# Side-chain swaps in a minibinder against a Bacteroidales recombinase

The starting design was a 66-residue minibinder that laid two helices against a resolvase/invertase-type recombinase catalytic domain-containing protein from Bacteroidales.

Target sequence: MAKLGYVWLAPQFDTLNEDKKWMADYGCFRIAEEQAIHEKLRPEWKHIIDNMCRGDELVVSKFSNALRGPRELAIFFEICRIKGVRIISIHDRIDSLNVLFPETRTSDILNMLGALSAEVAAVRRSASHLNKLKHKPLVQSARSISRLERNKTIINMYKSGCSLSKIIAASGLRSKTSIFTILNNVGVNLDRGRTRGPIKKRTSENDNA

Starting binder: SVELEERILIRLARRIYLAWYARRGSLSPAEVEKTRSILRAILKIGQILGLQRLIRATETYLRLVH

Structure prediction before any mutation:
């Protein structure tokens, strides 16, 4: 049940002396100092991670001083949760017990980091998407995002005056009928003067019956 | 890589925004606040890690969600 501090002594961090004082005043038994040249290896950080035990508290200046990127941050929070280690980041104003910085909604941040891990896994399995963020998704009732992007391209090209032959070539569709089905389904006005006249009728402009 | 992870987070923020946009005007104040709370969490992650594209995208979505 030790209170430990960590600082990486890189010159872009200009609050480290104040942060070491904060750690000492908080009661950190030891403050590990990572040499500036060890940005990648981080032997002091690794020794802390390997030896920390349940009930320990780890204090950092800010997470970007200790960690490199969103995935590493997510893994670190998970390791600390499993091991039962409290995490405090002074400048990020995060306390994993939500005591020192109650203004920060730490549970929401942890949930989003967990969603990142799930999304990375889904991307690696080639695609299952962000299913748990769906409620009543109108996008999903249109089948797939790939189909929606294709349809959006078709609509934009048509409204810009592109020929149907060019739209077929760009969209990968096999027929003009598929394009008109898409345009009719979204209620696009088939402007008479825009391009070559599709035969899908422009009824009222020719004769009012 | 960090760039890929940032892009994944931006895509997440966009999907949350689009879910709100599809139902804007029909959501309760509590549902809107839940959406804003999720976006603020993503913004905080961007601020923690100095991910400037994520910060800008998420701030834009927060200005639009009411």
């Amino acid at each position: 049940m030790a209170k430990l501090g960590y600082v990486w002594l890189a010159p872009q961090f200009d609050t480290l002396n104040e942060d070491k004082k904060w750690m000492a005043d908080y009661g950190c038994f030891r403050i590990a100092e990572e040499q500036a040249i060890h940005e990648k290896l981080r032997p002091e950080w690794k020794h802390i991670i390997d030896n920390m035990c349940r009930g320990d508290e780890l204090v950092v200046s800010k997470f970007s001083n200790a960690l490199r990127g969103p995935r590493e941050l997510a893994i670190f929070f998970e390791i600390c949760r499993i091991k039962g280690v409290r995490i405090i980041s002074i400048h990020d104003r995060i306390d994993s017990l939500n005591v020192l910085f109650p203004e920060t909604r730490t549970s929401d941040i942890l949930n989003m980091l967990g969603a990142l891990s799930a999304e990375v896994a889904a991307v690696r399995r080639s695609a299952s998407h962000l299913n748990k963020l769906k409620h009543k998704p109108l996008v999903q009732s249109a089948r797939s995002i790939s189909r929606l992007e294709r349809n959006k391209t078709i609509i934009n090209m048509y409204k810009s005056g592109c020929s149907l032959s060019k739209i077929i070539a760009a969209s990968g569709l096999r027929s003009k009928t598929s394009i008109f089905t898409i345009l009719n389904n979204v209620g696009v006005n088939l402007d008479r003067g825009r391009t070559r006249g599709p035969i899908k009728k422009r009824t009222s402009e020719n004769d009012n019956a | 890589s960090v760039e890929l992870e940032e892009r994944i987070l931006i895509r997440l923020a966009r999907r949350i925004y689009l879910a709100w946009y599809a139902r804007r005007g029909s959501l309760s104040p509590a549902e809107v606040e839940k959406t804003r709370s999720i976006l603020r969490a993503i913004l905080k992650i961007g601020q923690i890690l100095g991910l400037q594209r994520l910060i800008r995208a998420t701030e834009t979505y927060l200005r639009l969600v009411h």

On binder helix 1, E5 met target P70 and R71, while I8, L9 and L12 lined the target helix that carries M112, L116 and V120. Binder helix 2 ran from target R105 and D108, past I109 and L113, to a largely nonpolar patch around F63, L73 and I94.

All structures and binding effects described here were predicted by computation, and none was measured. Each design made one swap in the incumbent, the best design up to that point.

## I38Q

Binder I38, on helix 2, rested against target M112. With glutamine in its place, predicted affinity increased, and this design became the incumbent. Q38 still touched M112, so the contacts did not explain the gain. A polar tip may suit a partly exposed position.

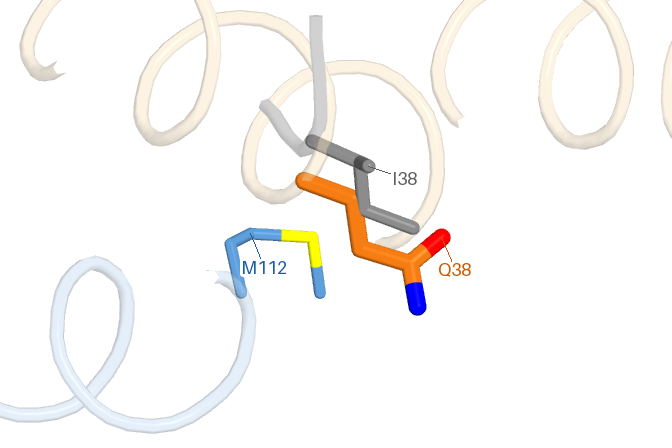
I38Q beside target M112, with the old side chain in gray, the new one in orange and target residues in blue. The close-ups each come from a single predicted structure, whose polar contacts are dashed; the text goes by what most predictions agree on, which may be fewer bonds.

## E5R

Arginine replaced binder E5, which lay against target P70. The predicted loss was large, and the binder could no longer be placed reliably. Reversing the charge probably set up repulsion with nearby target R71.

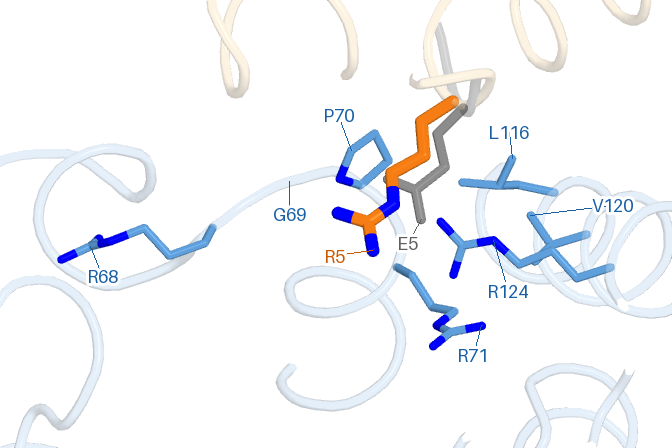
E5R laid onto the earlier design's pose, near target R68, P70, R71 and R124.

## I48L

Binder I48, which touched target F63, D92 and I94, became its isomer leucine. The modelled interaction got weaker. L48 kept D92 and I94 and formed a backbone hydrogen bond with target S64, but left F63, while binder I8 lost target L116 and E119. The different branching may have shifted how the binder sat.

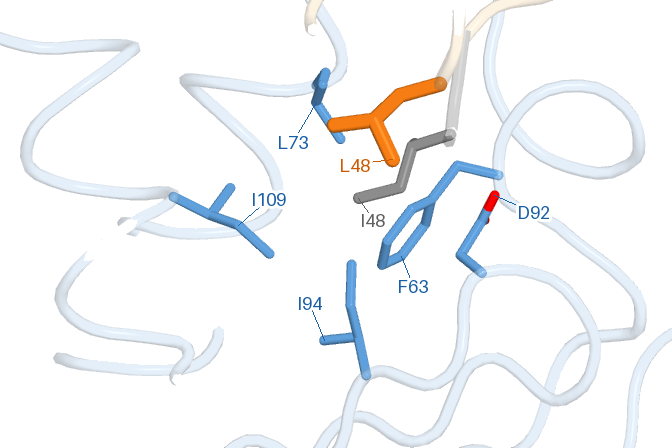
I48L among target F63, L73, D92 and I94.

## L4P

Binder L4, on helix 1, had no consistent target contact. Swapping it for proline had a negative predicted effect. P4 found no partner either, and binder S37 lost its hydrogen bond to target D108, as did I48 its packing with target I94. Proline may have disturbed the start of the helix.

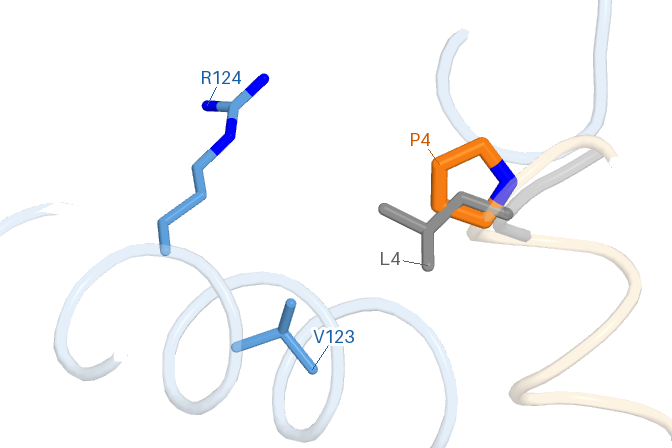
L4P with target V123 and R124.

## L4E

The same leucine, clear of the target, was changed to glutamate. Predicted affinity decreased. E4 made no lasting contact, and binder I45 came away from target I109. Direct contacts explained neither result at position 4, though leucine might support the binder's own fold.

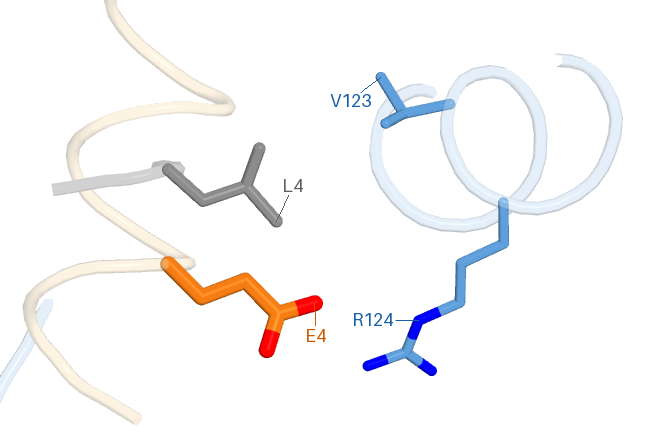
L4E with target V123 and R124.

## S37R

Binder S37, on helix 2, hydrogen-bonded to target D108. Arginine here brought a predicted gain and was carried forward. R37 formed a salt bridge with D108 and lay against both it and target R105. These contacts apparently outweighed the nearness of R105's positive charge.

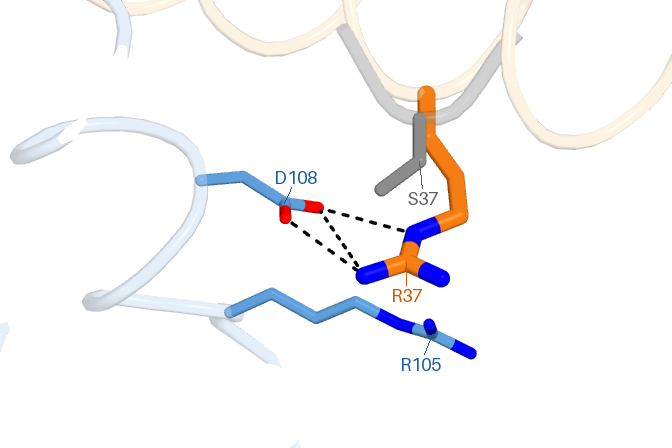
S37R beside target R105 and D108.

## L9F

Phenylalanine took the place of binder L9, which bridged target P70 and L116. The modelled interaction weakened. F9 kept only L116, and binder E5 lost its hydrogen bond to the backbone of target R71. The rigid ring probably fitted this space less well than leucine.

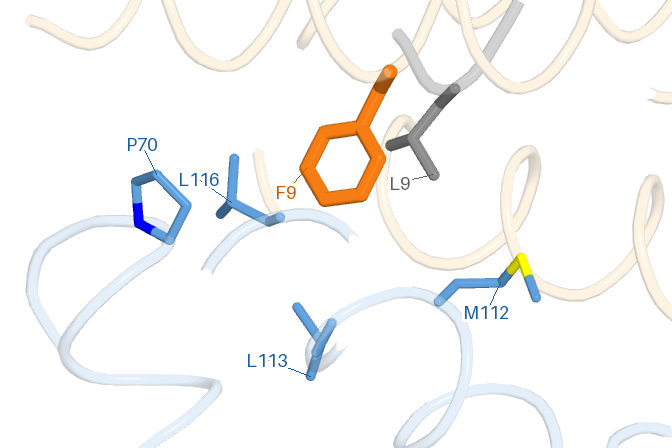
L9F among target P70, M112, L113 and L116.

## K44Q

Binder K44 hydrogen-bonded to the backbone of target D92 and leaned on I109. The swap to glutamine gave a predicted loss. Q44 retained I109 but not the hydrogen bond, perhaps because the shorter side chain could not reach.

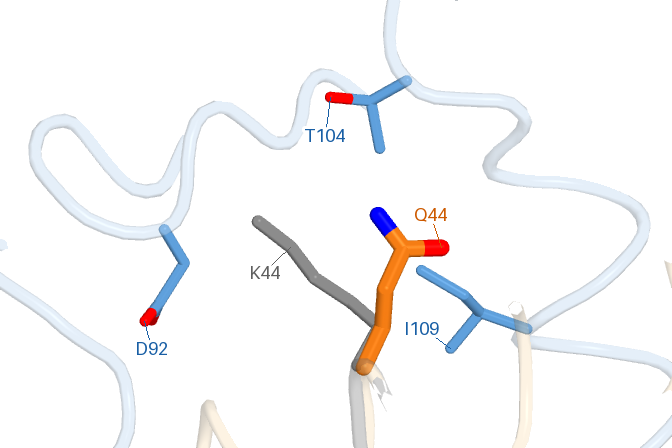
K44Q near target D92, T104 and I109.

## R40E

Binder R40, on helix 2, had no stable target partner in the incumbent and was swapped for glutamate. The predicted effect was positive, and the design took over as incumbent. E40 formed a salt bridge with target R105, as did binder E33. Reversing the charge likely made this stretch of helix more welcoming to the target's arginine.

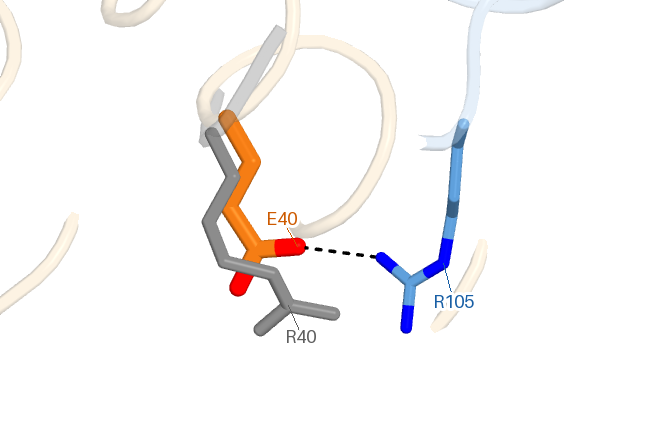
R40E beside target R105.

## L12M

Binder L12, which only grazed target M112 and A115, became methionine. The modelled interaction got stronger, and the swap was kept. M12 settled against target M112, A115, L116 and E119, and binder V2 reached target P70. The longer, flexible chain seemed to cover the target helix well enough to offset losses elsewhere, including binder E5's contacts with target R71.

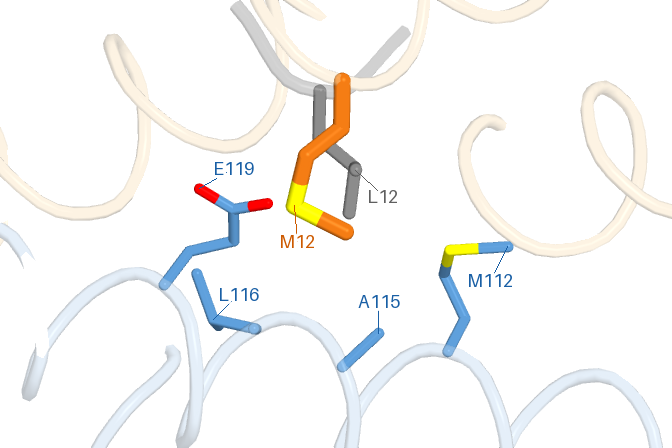
L12M against target M112, A115, L116 and E119.

## I48R

Arginine was put in place of binder I48, then in contact with target F63 and D92. Predicted affinity decreased sharply, and no dependable bound arrangement emerged. A long, charged side chain was probably a poor match for a mostly nonpolar patch where even leucine had fallen short.

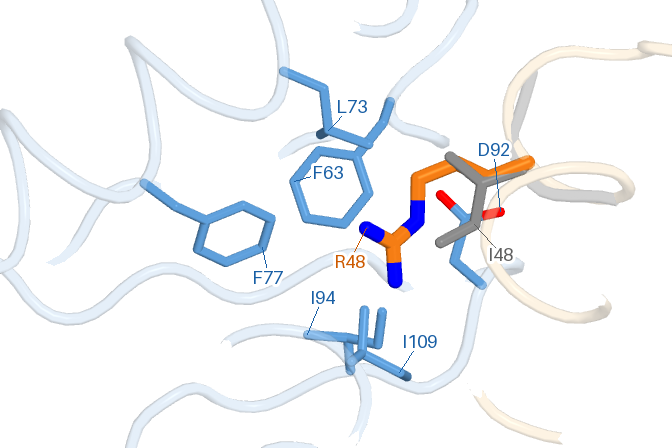
I48R overlaid on the earlier design's pose, among target F63, L73, F77, D92 and I94.

## K44Y

Binder K44, still engaging the target's D92 backbone and I109, was changed to tyrosine. Predicted affinity was about the same, and the incumbent stayed. Y44 preserved both contacts and added packing with target I94 and T104. Set beside K44Q, this suggested that the hydrogen bond mattered more than the positive charge.

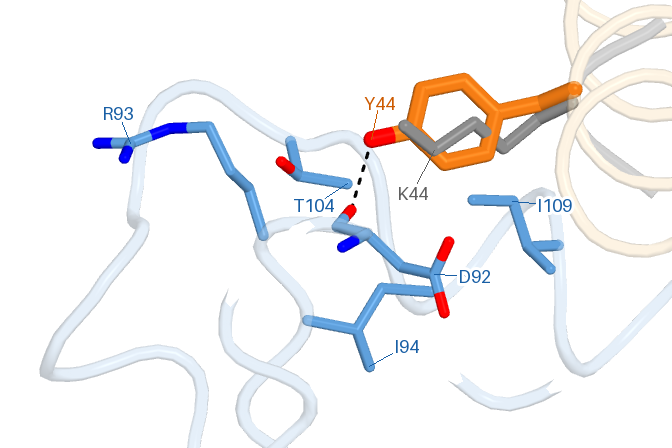
K44Y near target D92, I94, T104 and I109.

## I45M

Binder I45 nestled among target I109, M112 and L113. Methionine at this position produced a predicted loss. M45 held M112 and L113 but let go of I109, suggesting that the compact, branched isoleucine filled the site better.

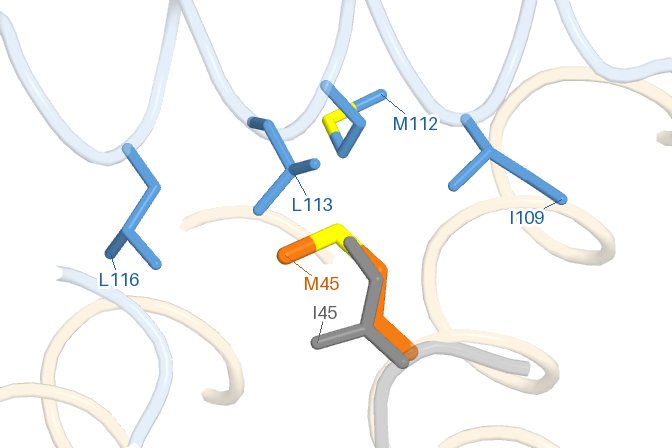
I45M among target I109, M112, L113 and L116.

## K44L

Leucine replaced binder K44, the partner of target D92 and I109. The modelled interaction became much weaker. L44 touched I109, but its side chain could offer no hydrogen bond to D92. All the swaps here fitted a need for that bond, and leucine may have fared worse than glutamine by putting a nonpolar group beside polar backbone.

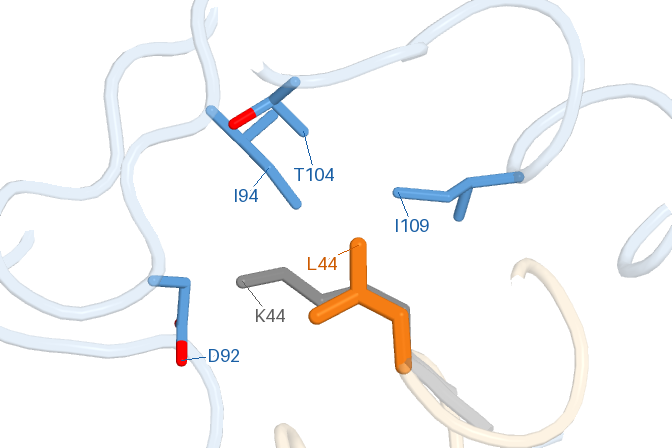
K44L near target D92, I94, T104 and I109.

## I16E

Binder I16, on helix 1, just brushed target M112. Glutamate left the modelled interaction essentially unchanged and was not adopted. E16 had no persistent target contact, and binder M12 lost its packing with M112. Position 16 appeared to lie at the fringe of the interface.

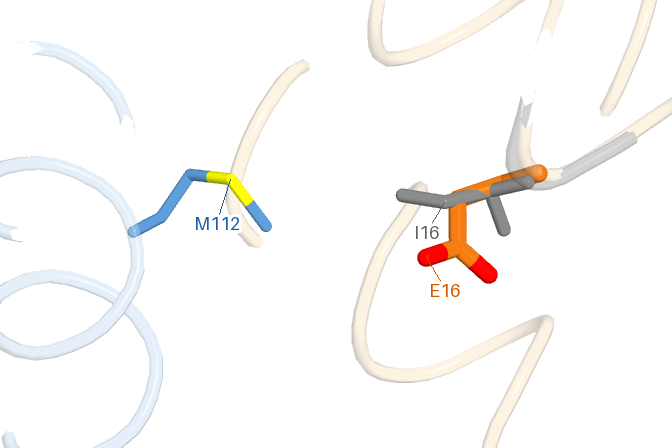
I16E near target M112.

## I45Y

Binder I45, seated against target I109, M112 and L113, was swapped for tyrosine. The predicted effect was strongly negative, and the binder's placement became uncertain. The bulky ring probably could not fit a site that, judging also from I45M, favored a compact side chain.

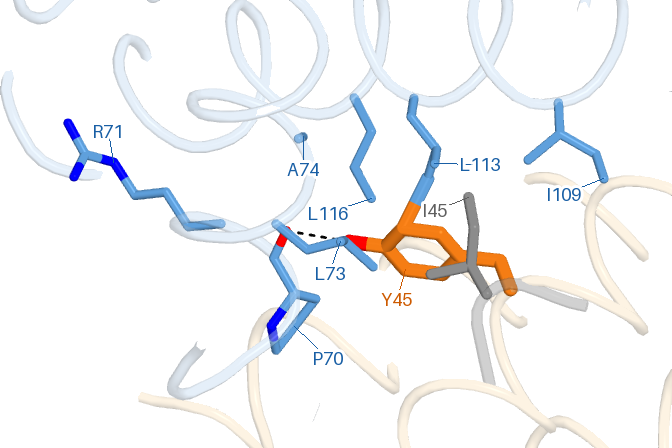
I45Y laid onto the earlier design's pose, near target P70, L73, I109, L113 and L116.

## L9H

Binder L9, between target P70 and L116, became histidine. Predicted affinity decreased. Like F9, H9 kept L116 and lost P70, and binder V2, I8 and M12 each gave up some packing. Both results suggested that a flat ring suited this spot less well than leucine.

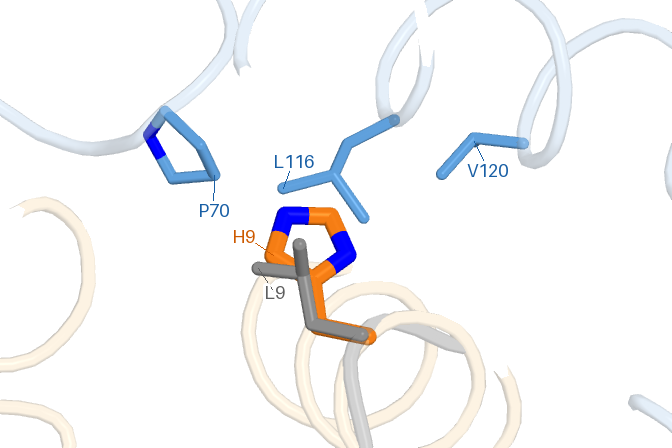
L9H with the old binder laid onto the new pose, near target P70, L116 and V120.

## The design with L12M, S37R, I38Q and R40E

The best design overall was the incumbent formed by L12M, which also carried I38Q, S37R and R40E. It showed a large predicted gain over the start, and its interface was modelled with confidence.

Final binder: SVELEERILIRMARRIYLAWYARRGSLSPAEVEKTRRQLEAILKIGQILGLQRLIRATETYLRLVH

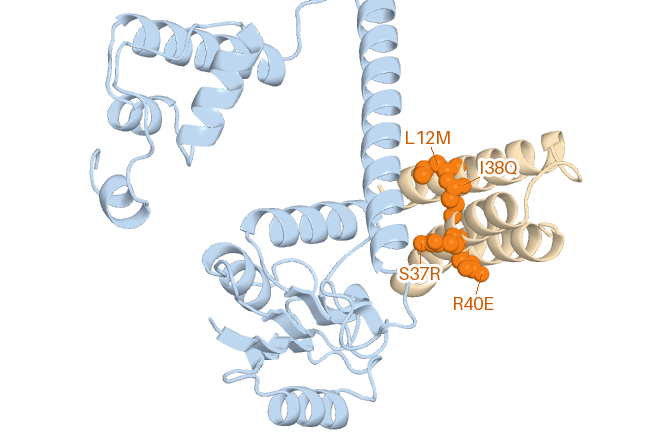
The whole final complex, with the target pale blue, the binder pale orange and the side chains that differ from the start as orange spheres.

## What this target wants from a binder

The predictions favored a closely fitted aliphatic core on the binder: leucine at 9 between target P70 and L116, isoleucine at 45 against I109, M112 and L113, and isoleucine at 48 against F63. Methionine at 12 extended this packing along the target helix. Binder I8, A41, I42 and L49 also lined the interface but were never varied.

Around that core, they favored matched polar groups: arginine at 37 for target D108, glutamate at 40 for target R105, and lysine or tyrosine at 44 to hydrogen-bond with the backbone of target D92. Glutamine was preferred to isoleucine at 38.

They disfavored rings at binder position 9, methionine at 45, leucine at 48, glutamine at 44, and proline or glutamate at 4. The largest predicted losses came from arginine at 5 or 48, tyrosine at 45 and leucine at 44.